# Substitutions in a minibinder designed against a bacterial HPr domain-containing protein

The target is an HPr domain-containing protein from Bacteria.

Target sequence: MQDSVTRKYVILLDAGVHVRTALTISKLSEKFESKLFIGKDGEEISFDSPLGLLTLGISKGDEISVRIQGVDSLELARAFDKLVEENFGE

Starting minibinder: SSPAVQAEAERQRQRVKARYRKRPEKVLNDYIRELKESGGKNEDRILAKSNRRLAKAYREERRELRAIARAAA

Here is the predicted structure of the unmutated complex.
């Protein structure tokens, strides 16, 4: 059984998720072995690169789901919580 | 509306999404290139440009998707 953690967030970025945000998420995910799956409106993508995230068209006020699978899933979830708390450094 | 109408609308939605998939890719690649060429300078200007281009692409895609939804209603 793989470890799995799910989080939901409301995006507060004025311009939504765009190129720098997606790159910031990519840099965070590279520090962990777990895989990210990001969802909006019933559509979920595997986060392989920032491009997939940009195709979801996430705007301010949208709720996203973040499903994290892997041996360090809780650690990545905590790091992602902190990143969202910091509004992705924006 | 009928199952046939909804199936055609879904095919149309997928074609629109396929056309617009290249727009975020170009914006991302241009952002990365421009930031590298500037040596990390002017990041705010380069980001603002990429944000405007993404917003335009999303608006155009939403316009087409809304038209499909109206036709299928």
């Amino acid at each position: 059984m793989q470890d799995s953690v799910t989080r939901k967030y409301v995006i507060l970025l004025d311009a939504g998720v765009h190129v720098r945000t997606a790159l910031t998420i990519s840099k965070l995910s590279e520090k962990f072995e777990s895989k990210l799956f990001i969802g909006k409106d019933g559509e979920e993508i595997s986060f392989d690169s920032p491009l997939g995230l940009l195709t979801l068209g996430i705007s301010k006020g949208d709720e996203i789901s973040v499903r994290i699978q892997g041996v360090d899933s809780l650690e990545l979830a905590r790091a992602f919580d902190k990143l969202v708390e910091e509004n992705f450094g924006e | 509306s009928s199952p046939a109408v909804q199936a055609e609308a879904e095919r149309q939605r997928q074609r629109v999404k396929a056309r617009y998939r290249k727009r975020p890719e170009k914006v991302l690649n241009d952002y990365i290139r421009e930031l590298k060429e500037s040596g990390g300078k002017n990041e705010d200007r380069i980001l603002a440009k990429s944000n405007r281009r993404l917003a335009k692409a999303y608006r155009e895609e939403r316009r087409e998707l809304r038209a499909i939804a109206r036709a299928a209603a």

All structures and outcomes described here come from computational prediction, and none has been measured in the laboratory.

## 1. Mutant Y20L

Substituting leucine for Tyr20 in the binder's first helix leaves the modelled interaction essentially unchanged. Neither side chain holds a steady contact with the target, although binder Arg21 now rests against target Thr55. The starting design remains the incumbent.

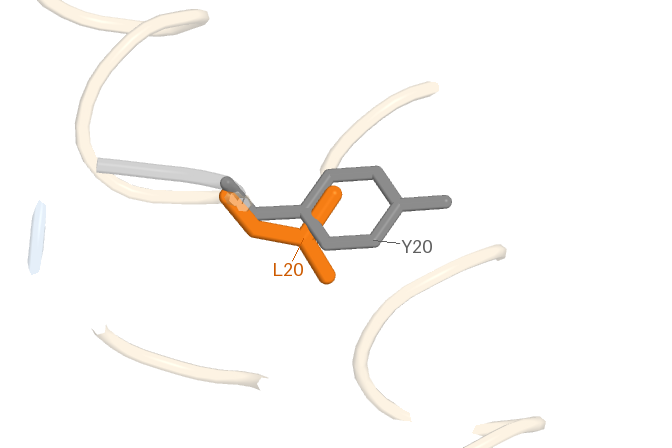
Y20L, with the old side chain gray and the new one orange; target residues, blue in the close-ups, are too distant to appear here. Only one of the repeated predictions is pictured each time, with dashes for its possible hydrogen bonds; only those that persist from model to model count as bonds in the text.

## 2. Mutant L28I

With L28I, the modelled interaction gets much weaker. Leu28, in the binder's first helix, sits against a hydrophobic patch formed by target Val19, Leu23, Pro50, Leu51 and Leu54. The isoleucine mutant cannot be placed reliably on the target. Isoleucine is the same size but branches closer to the backbone, so shape probably matters as well as hydrophobicity.

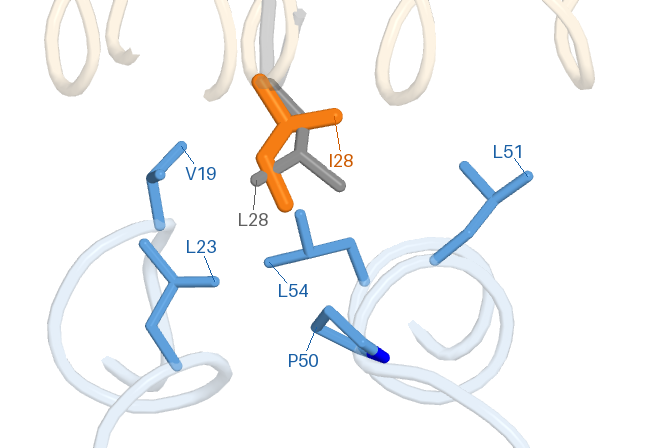
L28I with target Val19, Leu23, Pro50, Leu51 and Leu54.

## 3. Mutant L28W

L28W also weakens the modelled interaction sharply. No dependable arrangement of the complex emerges, plausibly because the large, flat indole cannot fit where leucine nestles. Together, the two substitutions suggest that this target patch is selective about shape.

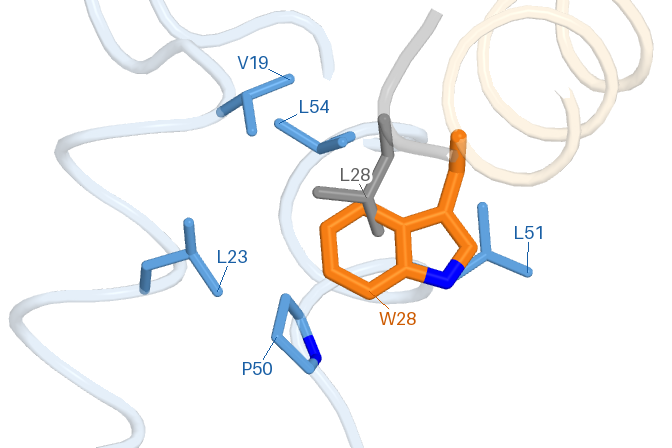
L28W among target Val19, Leu23, Pro50, Leu51 and Leu54.

## 4. Mutant S50F

S50F, in the binder's second helix, makes the modelled interaction far weaker. Ser50 only grazes target Val19, and with phenylalanine the binder's position becomes uncertain. A slight contact need not mean there is room for an aromatic ring.

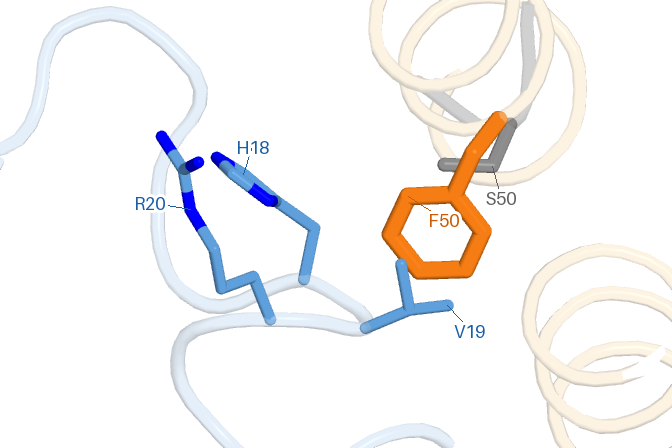
S50F superposed on the incumbent's pose, with target His18, Val19 and Arg20.

## 5. Mutant L54Y

The modelled interaction weakens greatly with L54Y. Binder Leu54 lies against target His18 from the second helix, whereas the tyrosine mutant has no well-defined binding mode. Tyrosine can stack with histidine in principle, but its longer, rigid side chain may not suit this geometry.

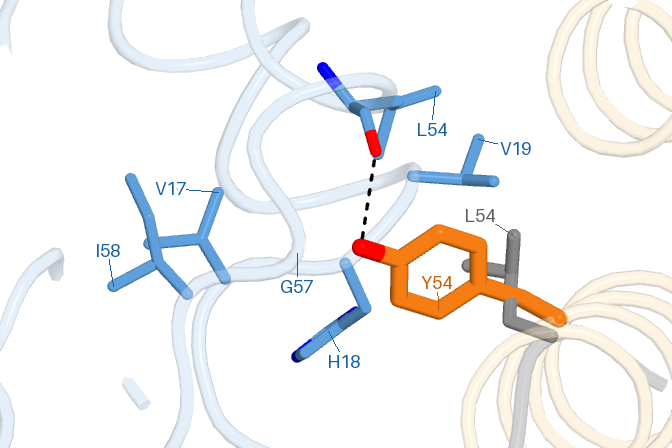
L54Y with target Val17, His18, Val19, Leu54, Gly57 and Ile58.

## 6. Mutant E43N

E43N yields a much weaker modelled interaction. Glu43, in the binder's second helix, forms a salt bridge with target Arg20, and the mutant is not docked with confidence. Asparagine is shorter and uncharged, so losing this ion pair is the likely cause.

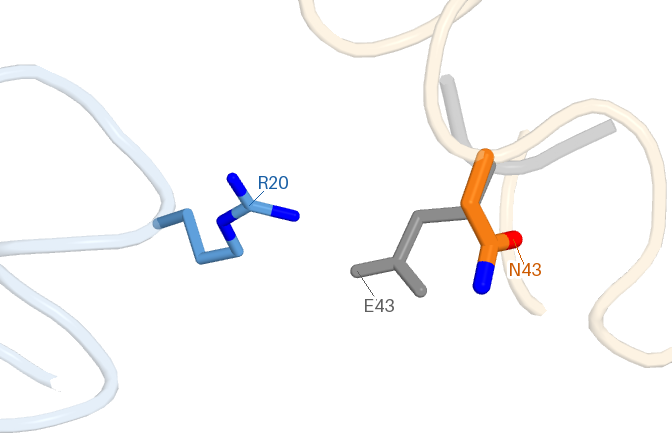
E43N beside target Arg20.

## 7. Mutant L47K

When L47K is introduced, the modelled interaction becomes far weaker. Leu47, in the binder's second helix, presses against target His18 and Arg20, while the lysine mutant finds no reliable placement. The substitution probably sacrifices a close nonpolar fit, and positive charge near Arg20 may add to the cost.

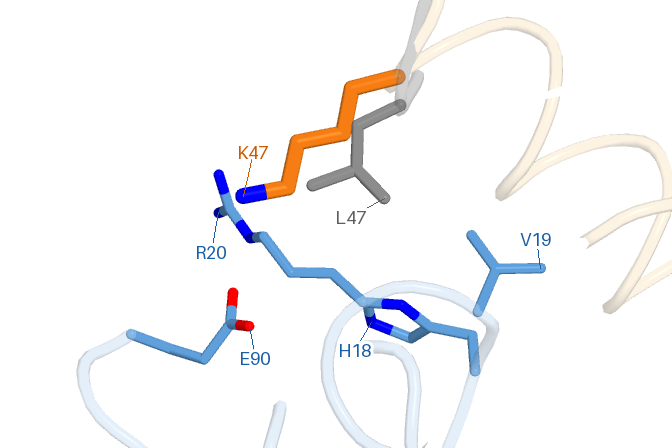
L47K superposed on the incumbent's pose, with target His18, Val19, Arg20 and Glu90.

## 8. Mutant V27P

With V27P, the modelled interaction gets stronger. Valine and proline at this first-helix position both merely brush target Val19, but binder Pro24 gains a contact with target Leu51. Proline restricts the backbone and often bends helices, so the benefit may come from repositioning the neighbouring residues. This mutant becomes the incumbent.

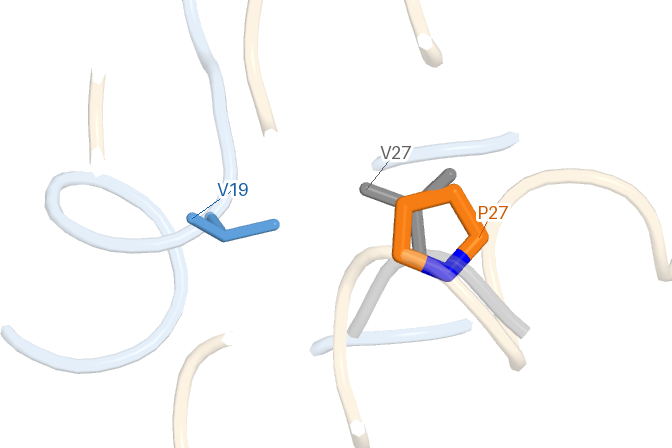
V27P beside target Val19.

## 9. Mutant Y20L

Y20L, now combined with V27P, makes the modelled interaction much weaker. Again, neither tyrosine nor leucine touches the target consistently, so the contacts offer no explanation. A substitution that is neutral in one background need not stay neutral in another.

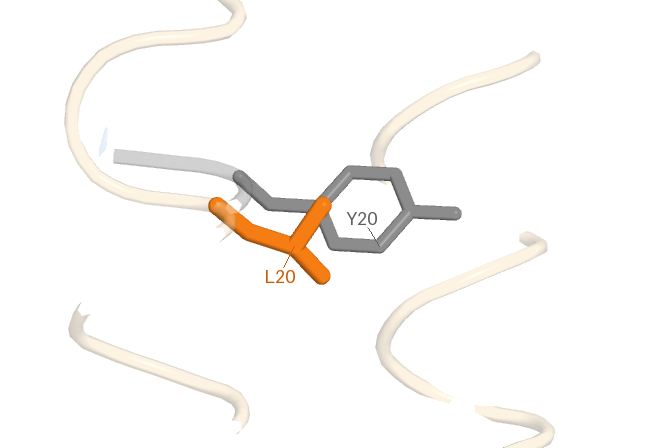
Y20L, with no target residue near enough to be drawn.

## 10. Mutant S50G

S50G weakens the modelled interaction severely. Binder Ser50 has only marginal contact with target Val19, yet the glycine mutant lacks a trustworthy docked structure. Crowding cannot account for this result, and glycine's flexibility may instead loosen the second helix.

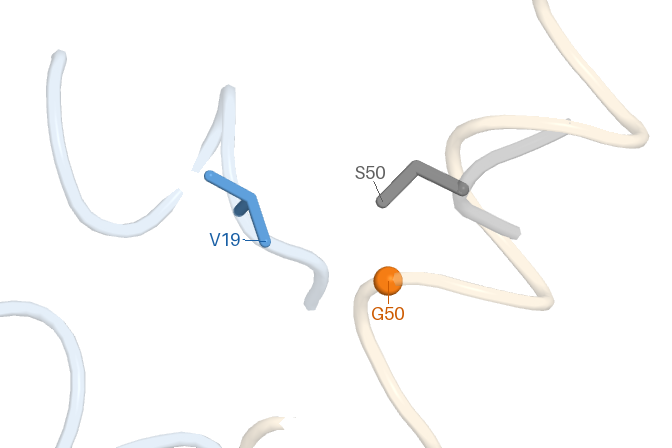
S50G beside target Val19.

## 11. Mutant S50V

A far weaker modelled interaction also follows S50V. Valine might seem a natural partner for target Val19, which serine just reaches, but the binder's placement is again unresolved. Larger and smaller replacements all fare poorly, suggesting a need for serine's particular size or its hydroxyl; the faint contact does not settle which.

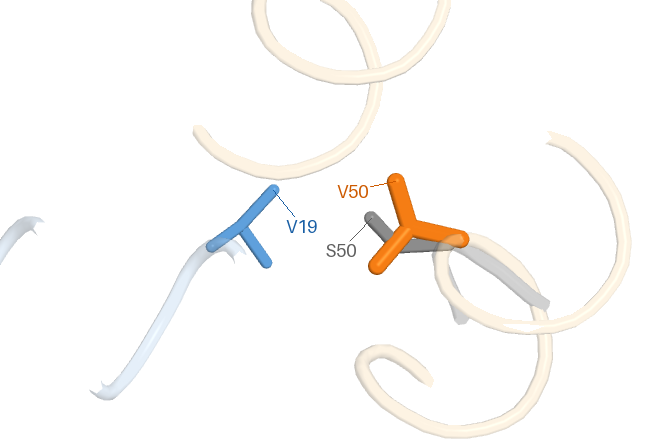
S50V superposed on the incumbent's pose, with target Val19.

## 12. Mutant L47Y

L47Y leaves the modelled interaction much weaker. In the incumbent, binder Leu47 rests on target Arg20, and with tyrosine no credible complex is obtained. Since a neutral ring does poorly here, as lysine does, charge cannot be the whole explanation. Leucine's compact nonpolar shape seems the more likely requirement.

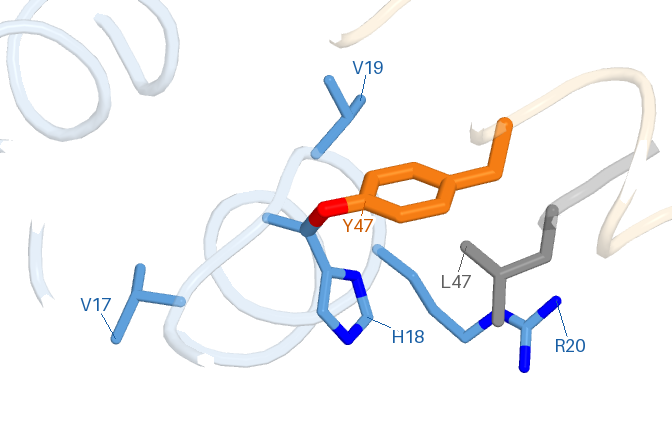
L47Y with target Val17, His18, Val19 and Arg20.

## 13. Mutant Y58H

The modelled interaction holds about level with Y58H. Tyr58, in the binder's second helix, hydrogen-bonds to the backbone of target Leu54 and lies over target Gly57, and histidine does the same. Each offers a flat ring with a hydrogen-bond donor, which probably explains the tolerance. The incumbent keeps Tyr58.

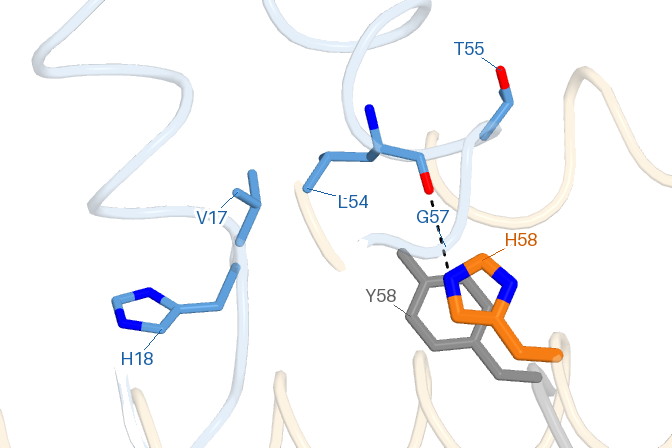
Y58H with target Val17, His18, Leu54, Thr55 and Gly57.

## 14. Mutant Y31F

With Y31F, the modelled interaction gets far weaker. Both rings reach from the binder's first helix to target Val19 and Leu23, so the contacts do not explain the loss. The only chemical difference is tyrosine's hydroxyl, which may help orient the ring or support the binder's fold.

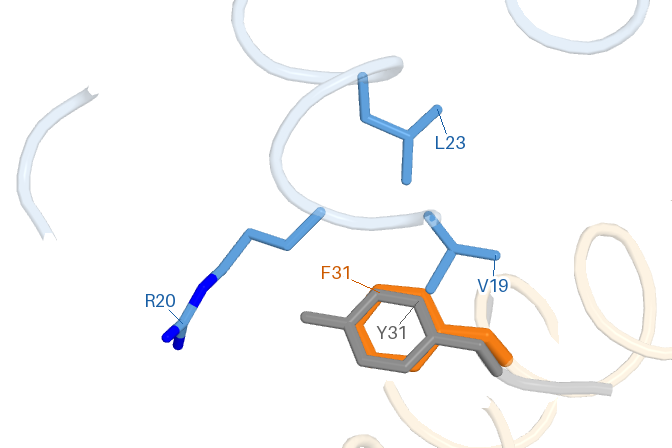
Y31F with target Val19, Arg20 and Leu23.

## 15. Mutant E25K

The charge reversal E25K weakens the modelled interaction drastically. Glu25, in the binder's first helix, leans on target Leu51, and the lysine mutant has no convincing docked position. No salt bridge to the target is at stake, so the cause is unclear. Extra positive charge might disturb a binder already rich in lysine and arginine.

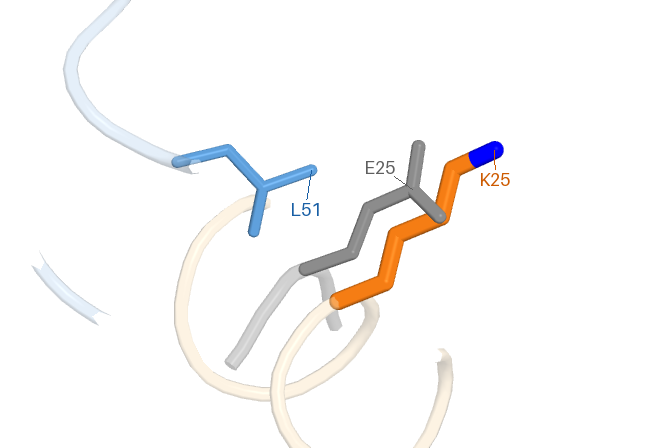
E25K superposed on the incumbent's pose, with target Leu51.

## 16. Mutant P24F

P24F strengthens the modelled interaction. Pro24, in the binder's first helix, contacts target Leu51 and Leu54, whereas phenylalanine covers target Leu54 and Thr55. Binder Arg21 takes up contact with target Leu51, and binder Arg13 gains a salt bridge to target Glu43. The ring probably covers more of the hydrophobic patch's rim, and removing a proline may also let the helix adjust. This mutant, which retains V27P, becomes the incumbent.

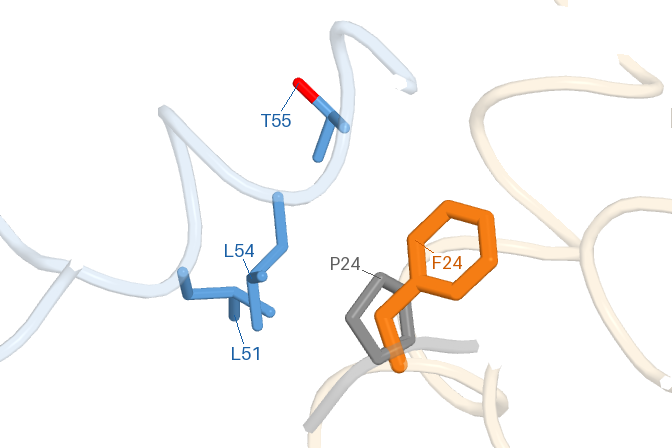
P24F with target Leu51, Leu54 and Thr55.

## 17. Mutant Y20L

Added to V27P and P24F, Y20L makes the modelled interaction much weaker. Binder Tyr20 has no persistent target contact, and leucine only skims target Thr55. Elsewhere, binder Arg21 gains a salt bridge to target Asp48 and a hydrogen bond to target Ser49, and binder Leu54 meets target Val19. However, binder Leu28 loses its contact with target Leu54. Tyr20 may help hold the first helix in place once Pro27 is present, though this would be an indirect role. The incumbent stands.

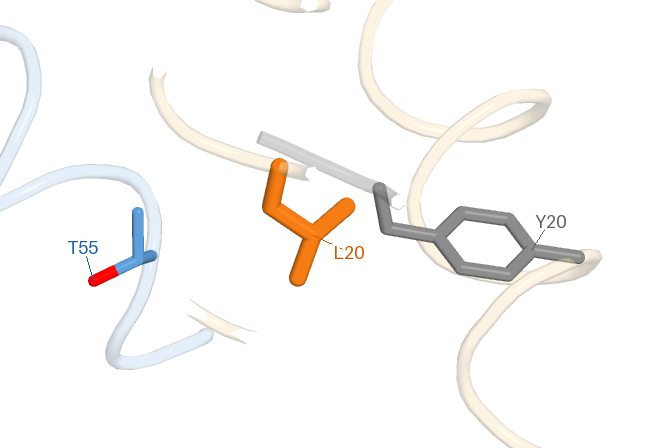
Y20L beside target Thr55.

## What this target wants from a binder

The best design carries V27P and P24F. Its modelled interaction is much stronger than that of the starting design, and its interface is predicted with confidence.

Final sequence: SSPAVQAEAERQRQRVKARYRKRFEKPLNDYIRELKESGGKNEDRILAKSNRRLAKAYREERRELRAIARAAA

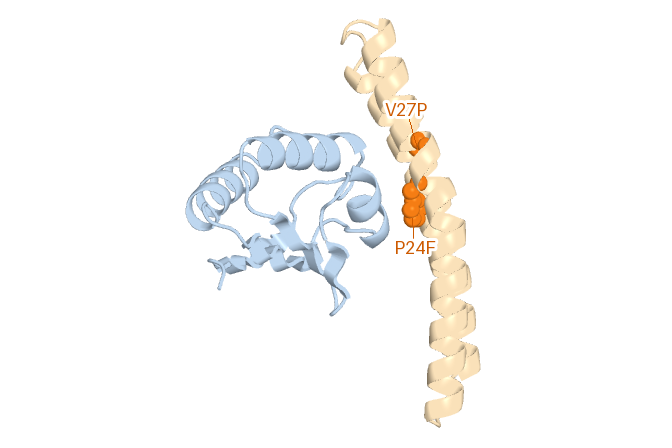
The final complex, with the target pale blue, the binder pale orange and the side chains that differ from the start as orange spheres.

The predictions favor closely fitted nonpolar side chains on the target patch of Val19, Leu23, Pro50, Leu51 and Leu54. Binder Leu28 is central, with Tyr31 and Ile32 alongside, Phe24 extending to target Thr55, and Arg21 and Glu25 bordering target Leu51. Proline is favored at binder position 27, apparently for its effect on the backbone.

On the second helix, the predictions favor a negative charge at position 43 facing target Arg20, and leucine at 47 against target His18 and Arg20. Position 58 accepts a hydrogen-bonding ring, either tyrosine or histidine. Binder Asn51 also contacts target His18, while binder Arg13 and Lys17 pair with target Glu43, although none of these three is tested by substitution.

The predictions disfavor reshaping binder Leu28, Leu47 or Leu54, neutralizing binder Glu43, reversing the charge of Glu25 and removing the Tyr31 hydroxyl. They also favor keeping Ser50 and, in designs with Pro27, Tyr20, even though these binder residues have little or no direct contact with the target.